Biochemist: Which surface does the nanobody cover on this four helix bundle protein from a Chloroflexota bacterium?

The target sequence is MYQKALFLYDLTWEDCGHLLKDRRGKEVAAQLIRSVGAISANIEEGYGRGYGKDYAYRLRIAQGEARESRGWYWRGRKLLPAEVLDHRLKLLSEIVAMLVPNIKKQRNYKSK

The starting nanobody is QVQLQESGGGLVQAGGSLRLSCAASGSIFRIIMMGWYRQAPGKLRELVAAITSRGITYYADSVKGRFTISRDNAKNTVYLQMNSLKAEDTAVYYCNAQVTIEGERYVYWGQGTQVTVSS

Predicted complex (target, then binder):
């Protein structure tokens, strides 16, 4: 999930460059940089803490950012080629799907 | 315009290896991402592996640890090394590229190359 979030951010960076060509795309780009970047950032923060419940909390934040990122890509849908949009939405859905079992695993973790 | 030429497919026994190549050529373009999709009969096309212009890689969970994507920037070519092949890896493999040409975003596909893994 972390490697997939980094891969997505690299693509989102390029998507934002394209979105910035349209005045309506400026807000979408700003929100995507923040929300997609927050996915990997919260995973990093949780991993660095090493706690089961503390990590689960950070992973839940990452899940929320992944869901928000899908919303911002959808809001910008007319400014991106359909195949690019579909690719990004699928990646975000996969990240959410990977986060769910990891959150459960960490919430059940016993002491370190 | 950009053309993608795939090679390296074929028939291989389970446990074997293949290496796919995809060369991008054409007018002046900048690669954002190149990768491989696959489609088995009756299934949706799925992303298998991809690499960004900055070298960040992606792998589908079903191939992680067995497949490796790499690129040769000088040749605008990506390679998919497929090891420990399984019957479920049987599919047509399509090269995909997302590029910028004069500031505009384009998506290109290769013709597809068949990979068949026999038991």
């Amino acid at each position: 999930m972390y490697q997939k979030a980094l891969f997505l951010y690299d693509l989102t960076w390029e998507d934002c460059g394209h979105l910035l060509k349209d005045r309506r795309g400026k807000e979408v780009a700003a929100q995507l940089i923040r929300s997609v970047g927050a996915i990997s950032a919260n995973i990093e923060e949780g991993y660095g803490r090493g706690y089961g419940k503390d990590y689960a909390y950070r992973l839940r934040i990452a899940q929320g950012e992944a869901r928000e990122s899908r919303g911002w890509y959808w809001r910008g849908r007319k400014l991106l080629p359909a195949e690019v949009l579909d690719h990004r939405l699928k990646l975000l859905s996969e990240i959410v799907a990977m986060l769910v079992p990891n959150i459960k695993k960490q919430r059940n973790y016993k002491s370190k | 315009q950009v053309q993608l030429q795939e090679s390296g497919g074929g028939l291989v026994q389970a446990g074997g290896s293949l290496r796919l190549s995809c060369a991008a050529s054409g007018s002046i373009f900048r690669i954002i991402m190149m990768g491989w999709y696959r489609q088995a009969p009756g299934k949706l096309r799925e992303l298998v592996a991809a690499i960004t212009s900055r070298g960040i890689t992606y792998y589908a969970d079903s191939v992680k640890g067995r497949f490796t994507i790499s690129r040769d920037n000088a040749k605008n070519t990506v390679y998919l090394q497929m090891n420990s092949l399984k019957a479920e890896d049987t599919a047509v493999y399509y090269c995909n590229a997302q590029v910028t040409i004069e500031g505009e975003r384009y998506v290109y596909w290769g013709q597809g190359t068949q990979v068949t893994v026999s038991s």

Structural biologist: A mostly helical face, where target F7 and L11 form a hydrophobic patch beside acidic D10, E14 and D15. The binder's CDR1 and CDR2 cover that region, while CDR3 reaches target H18, P81, E83 and R88. Numbering is sequential along each chain, not an antibody scheme. All structures here are computed models, and the binding outcomes are predictions drawn from them, not measurements.

Biochemist: Is the binder swap V107K a gain or a loss for binding?

Structural biologist: A large predicted loss. V107 in CDR3 rests against target E83. Lysine might seem a natural partner for that acid, but this design has no reliable docked arrangement, so the cause is unclear.

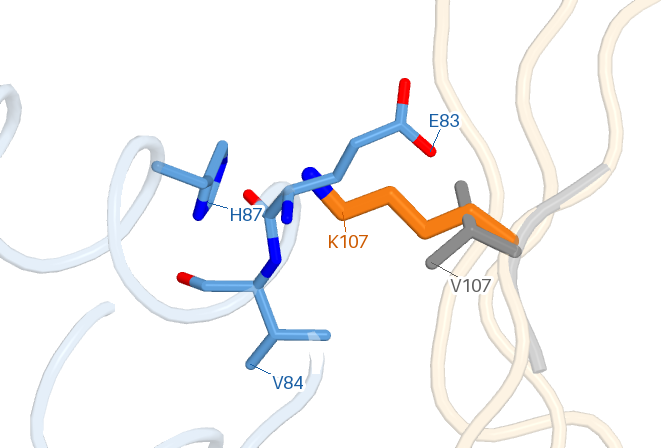
V107K overlaid on the earlier pose, with the old side chain gray, the new one orange, and target E83, V84 and H87 blue. Dashes in these pictures mark polar contacts in a single prediction; some don't hold up in repeat predictions, and the text doesn't count them.

Biochemist: Do R54K and Q98W together improve or spoil binding?

Structural biologist: They are predicted to spoil it badly. Binder R54 in CDR2 forms a salt bridge with target D10, and Q98 in CDR3 hydrogen-bonds to target R88. The variant cannot be placed convincingly. Tryptophan may be too bulky, but either swap could be responsible.

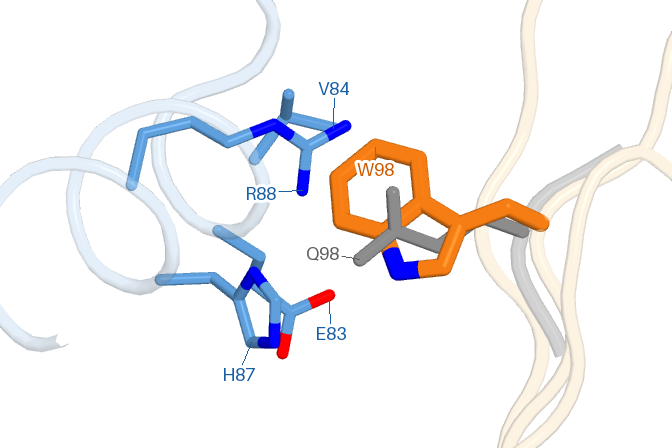
Q98W overlaid on the earlier pose, near target E83, H87 and R88.

Biochemist: What do R54Y and Y58L do to binding?

Structural biologist: They greatly strengthen predicted binding, making this design the current lead. Y54 gives up the salt bridge but still touches target D10 and hydrogen-bonds to E14. L58, also in CDR2, lies against target K4 and F7 as tyrosine does. Binder E104 gains a salt bridge with target K21. This comparison alone cannot divide the credit.

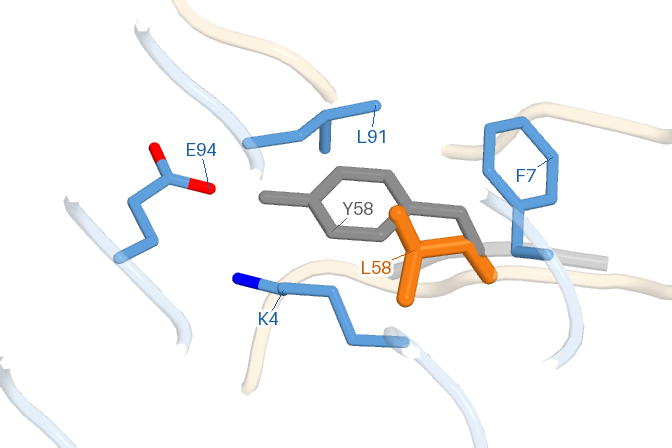
Y58L beside target K4 and F7.

Biochemist: Does Y54W leave affinity intact?

Structural biologist: Yes, predicted affinity is about the same, so Y54 stays. Tryptophan keeps contact with target D10 but loses the hydrogen bond to E14, and binder E104 loses its salt bridge. Neither link appears essential.

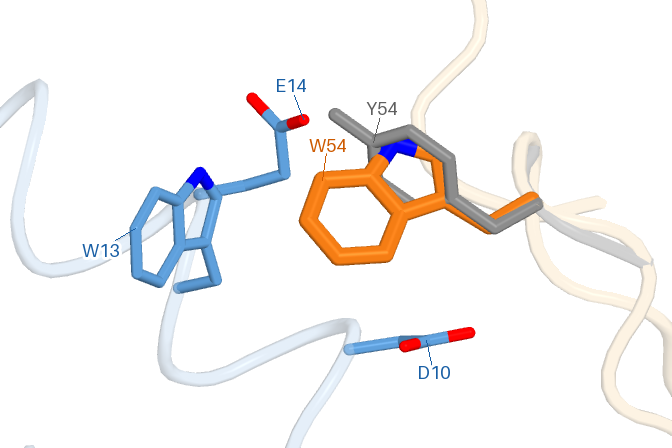
Y54W beside target D10, W13 and E14.

Biochemist: Is I28S with T52I a gain or a loss?

Structural biologist: Seemingly a large loss, with no dependable model of the complex. I28 in CDR1 has no consistent target contact, whereas T52 in CDR2 sits against target F7 and hydrogen-bonds to D10. Isoleucine lacks threonine's hydroxyl, which makes T52I the likelier culprit, though the swaps are not separated.

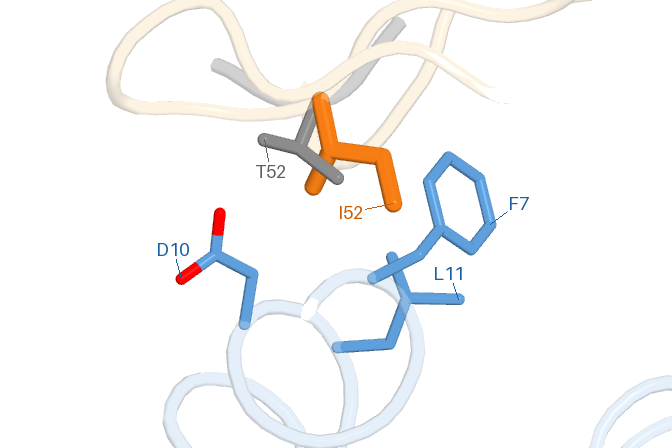
T52I overlaid on the earlier pose, near target F7, D10 and L11.

Biochemist: Does I56F tend to improve or spoil binding?

Structural biologist: It spoils predicted binding severely. Both side chains at this CDR2 position touch target L6, F7 and D10. With phenylalanine, binder T52 gains contact with target L11, while Y54 loses its hydrogen bond to target E14. The larger ring may disturb the loop's fit, but these contacts hardly explain so large a drop.

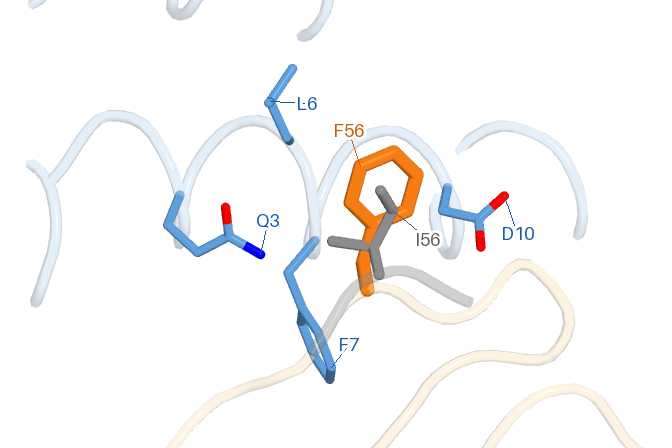
I56F beside target L6, F7 and D10.

Biochemist: What happens with I56V and R105K?

Structural biologist: Nothing notable; modelled binding holds steady, and neither is kept. Valine reaches the same three target residues as isoleucine. In CDR3, K105 retains arginine's salt bridge to target D15 and its contacts with H18 and P81, trading packing against E14 for D15 and V84. Its positive charge still lies near target R88.

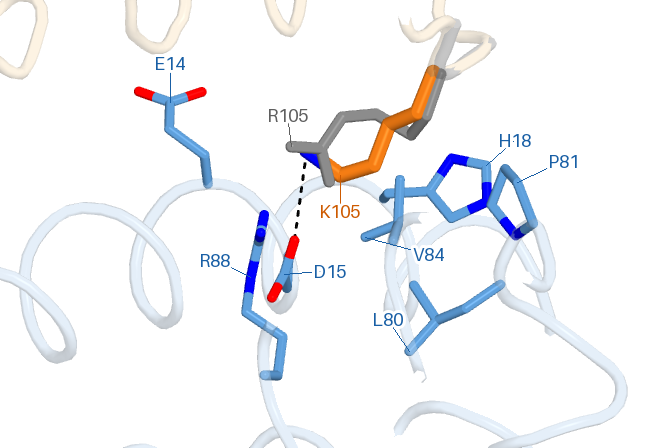
R105K among target D15, H18, P81, V84 and R88.

Biochemist: Does Y54S leave affinity unchanged?

Structural biologist: No, predicted affinity increases, and this design becomes the current lead. Tyrosine leans on target D10 and bonds to E14, whereas serine hydrogen-bonds directly to D10. Binder T52 also picks up target L11. Perhaps removing the large ring lets CDR2 settle more comfortably.

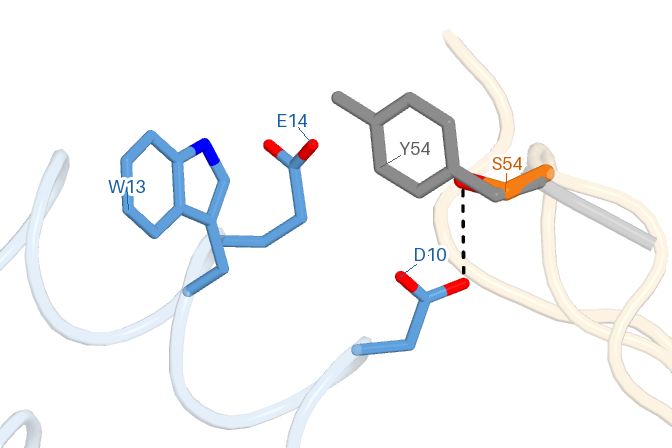
Y54S beside target D10, W13 and E14.

Biochemist: Is S54R a gain or a loss?

Structural biologist: Seemingly a wash, so S54 stays. Arginine touches target D10 without serine's hydrogen bond, suggesting that bond is optional. This design also differs from the start only by Y58L, yet matches the current lead, which points to leucine as a major source of the earlier gain.

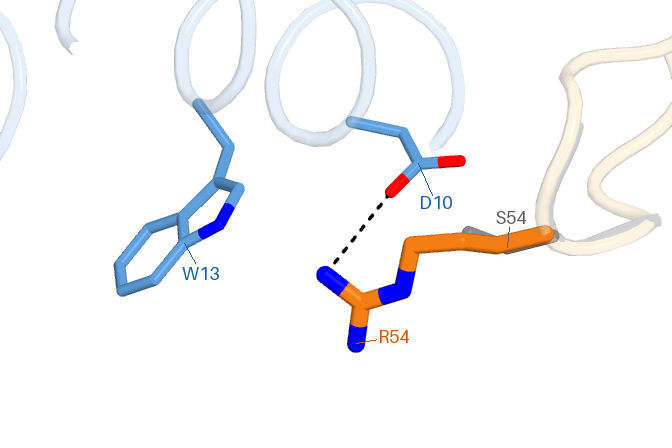
S54R beside target D10 and W13.

Biochemist: Does T52K improve or spoil binding?

Structural biologist: It is expected to spoil it badly. Threonine fits against target F7, D10 and L11 while hydrogen-bonding to D10, and with lysine no trustworthy pose emerges. This swap isolates position 52. A long, charged side chain probably cannot fit that partly hydrophobic spot, even with an acid nearby.

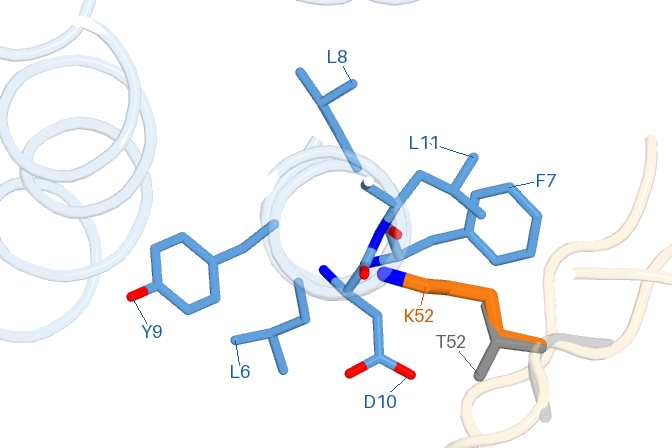
T52K overlaid on the earlier pose, near target F7, D10 and L11.

Biochemist: What do R30K and T52N do to binding?

Structural biologist: They sharply weaken predicted binding. K30 in CDR1 preserves arginine's salt bridge to target E14, and binder L58 adds contact with target Q3. N52 still touches target F7 and bonds to D10, even adding a hydrogen bond to the F7 backbone, but no longer packs against D10 or L11. Threonine's shape may matter more than extra hydrogen bonding, although R30K could contribute.

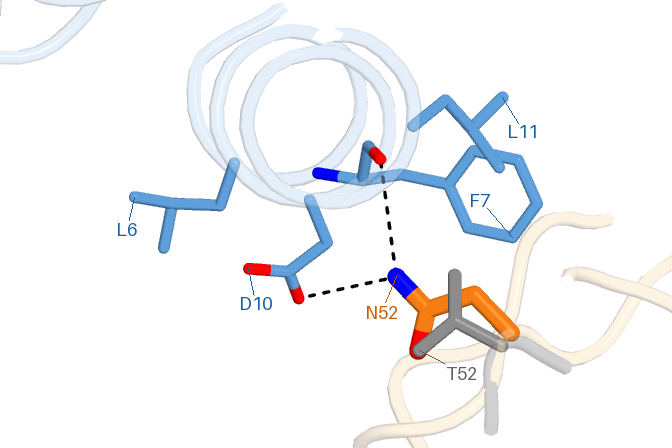
T52N beside target F7, D10 and L11.

Biochemist: Does R105P leave affinity intact?

Structural biologist: Yes, computed affinity holds, and the current lead is unchanged. Proline touches target H18 and P81, giving up arginine's salt bridge to D15 and hydrogen bond to the E14 backbone. Binder E102 gains a backbone hydrogen bond to target K21, while binder G103 and T52 lose their links to target H18 and L11, respectively. The charge at 105 looks dispensable.

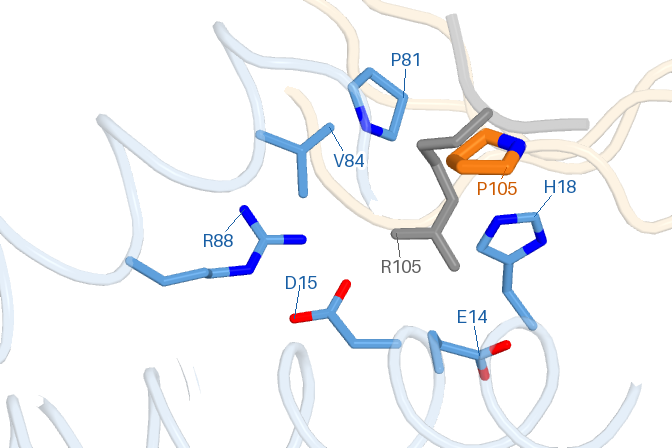
R105P among target E14, D15, H18 and P81.

Biochemist: Is S54H a gain or a loss?

Structural biologist: Seemingly neither, so serine remains. Histidine keeps the hydrogen bond to target D10 and also rests against it, while binder I56 loses touch with target L6. The rearrangement brings no evident net benefit.

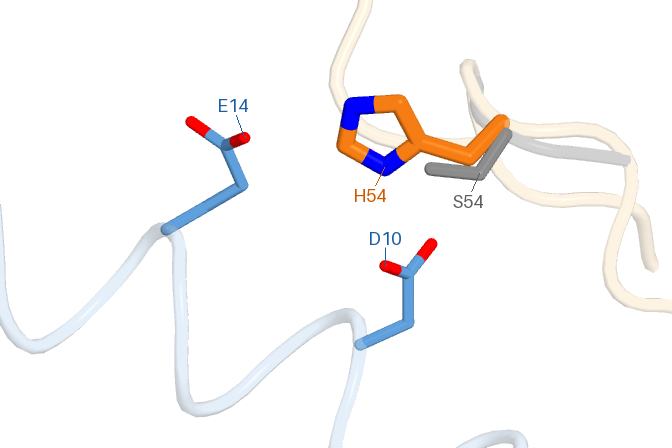
S54H beside target D10 and E14.

Biochemist: Does R105M tend to improve or spoil binding?

Structural biologist: It improves predicted binding and joins the current lead. Methionine forgoes arginine's polar bonds and lies along target D15, H18, P81 and V84, with no positive charge near R88. Binder T52 loses contact with target L11. Broad packing and neutrality probably help together, since neutral proline reaches less surface, and lysine, paired with I56V, covers the same surface but stays charged.

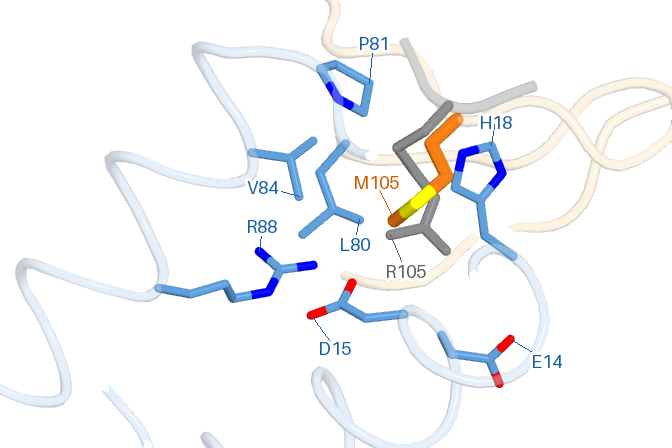
R105M among target D15, H18, P81, V84 and R88.

Biochemist: What does S54N do to binding?

Structural biologist: Predicted binding holds steady, and S54 stays. Asparagine preserves the hydrogen bond to target D10 and adds some packing there. As with histidine, extra contact with that acid seems to offer little.

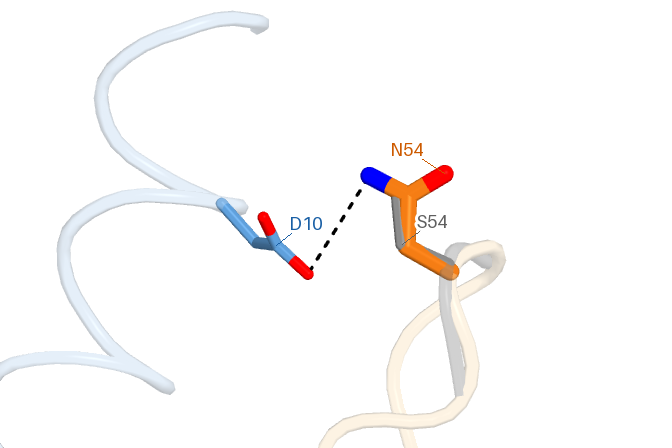
S54N beside target D10.

Biochemist: Does T57Q leave affinity intact?

Structural biologist: Yes, expected affinity is intact, and T57 is retained. Either residue at this CDR2 position makes a backbone hydrogen bond to target Q3, which may explain why changing the side chain matters so little.

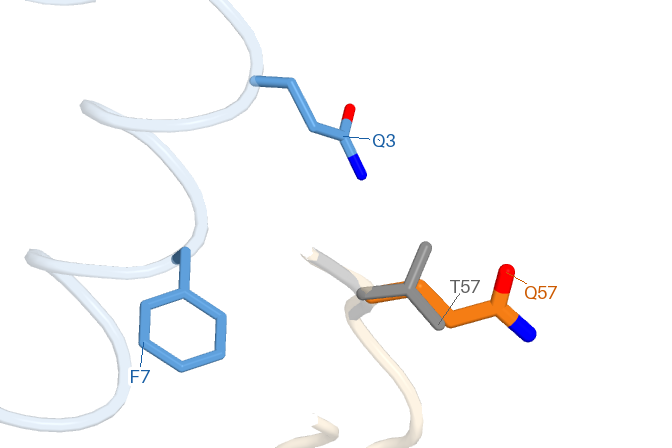
T57Q beside target Q3 and F7.

Biochemist: Which design is best overall?

Structural biologist: The one carrying R54S, Y58L and R105M relative to the start. Its predicted binding is far better, and its interface is modelled with confidence.

Its sequence is QVQLQESGGGLVQAGGSLRLSCAASGSIFRIIMMGWYRQAPGKLRELVAAITSSGITLYADSVKGRFTISRDNAKNTVYLQMNSLKAEDTAVYYCNAQVTIEGEMYVYWGQGTQVTVSS

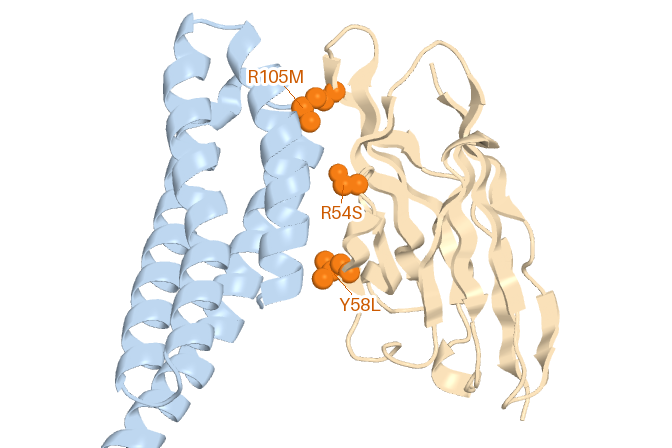
The final complex, with the target pale blue, the binder pale orange, and the side chains from R54S, Y58L and R105M as orange spheres.

Biochemist: What does this target want from a binder?

Structural biologist: The predictions favor a compact CDR2 around target F7 and D10: threonine at binder position 52, a branched aliphatic residue at 56, and leucine at 58. Position 54 is more forgiving, with serine, asparagine, histidine and arginine comparable, and tyrosine or tryptophan less suitable. In CDR3, they favor neutral, flexible methionine at 105 against target H18, P81 and V84.

Around these, the best design retains binder M33 and A50 on target F7, R30 paired with target E14, Q98 bonded to target R88, and V107 and W109 at target E83. The predictions argue against lysine at 52 or 107 and phenylalanine at 56. Isoleucine or asparagine at 52 and tryptophan at 98 are also suspect, though each appears only alongside another swap.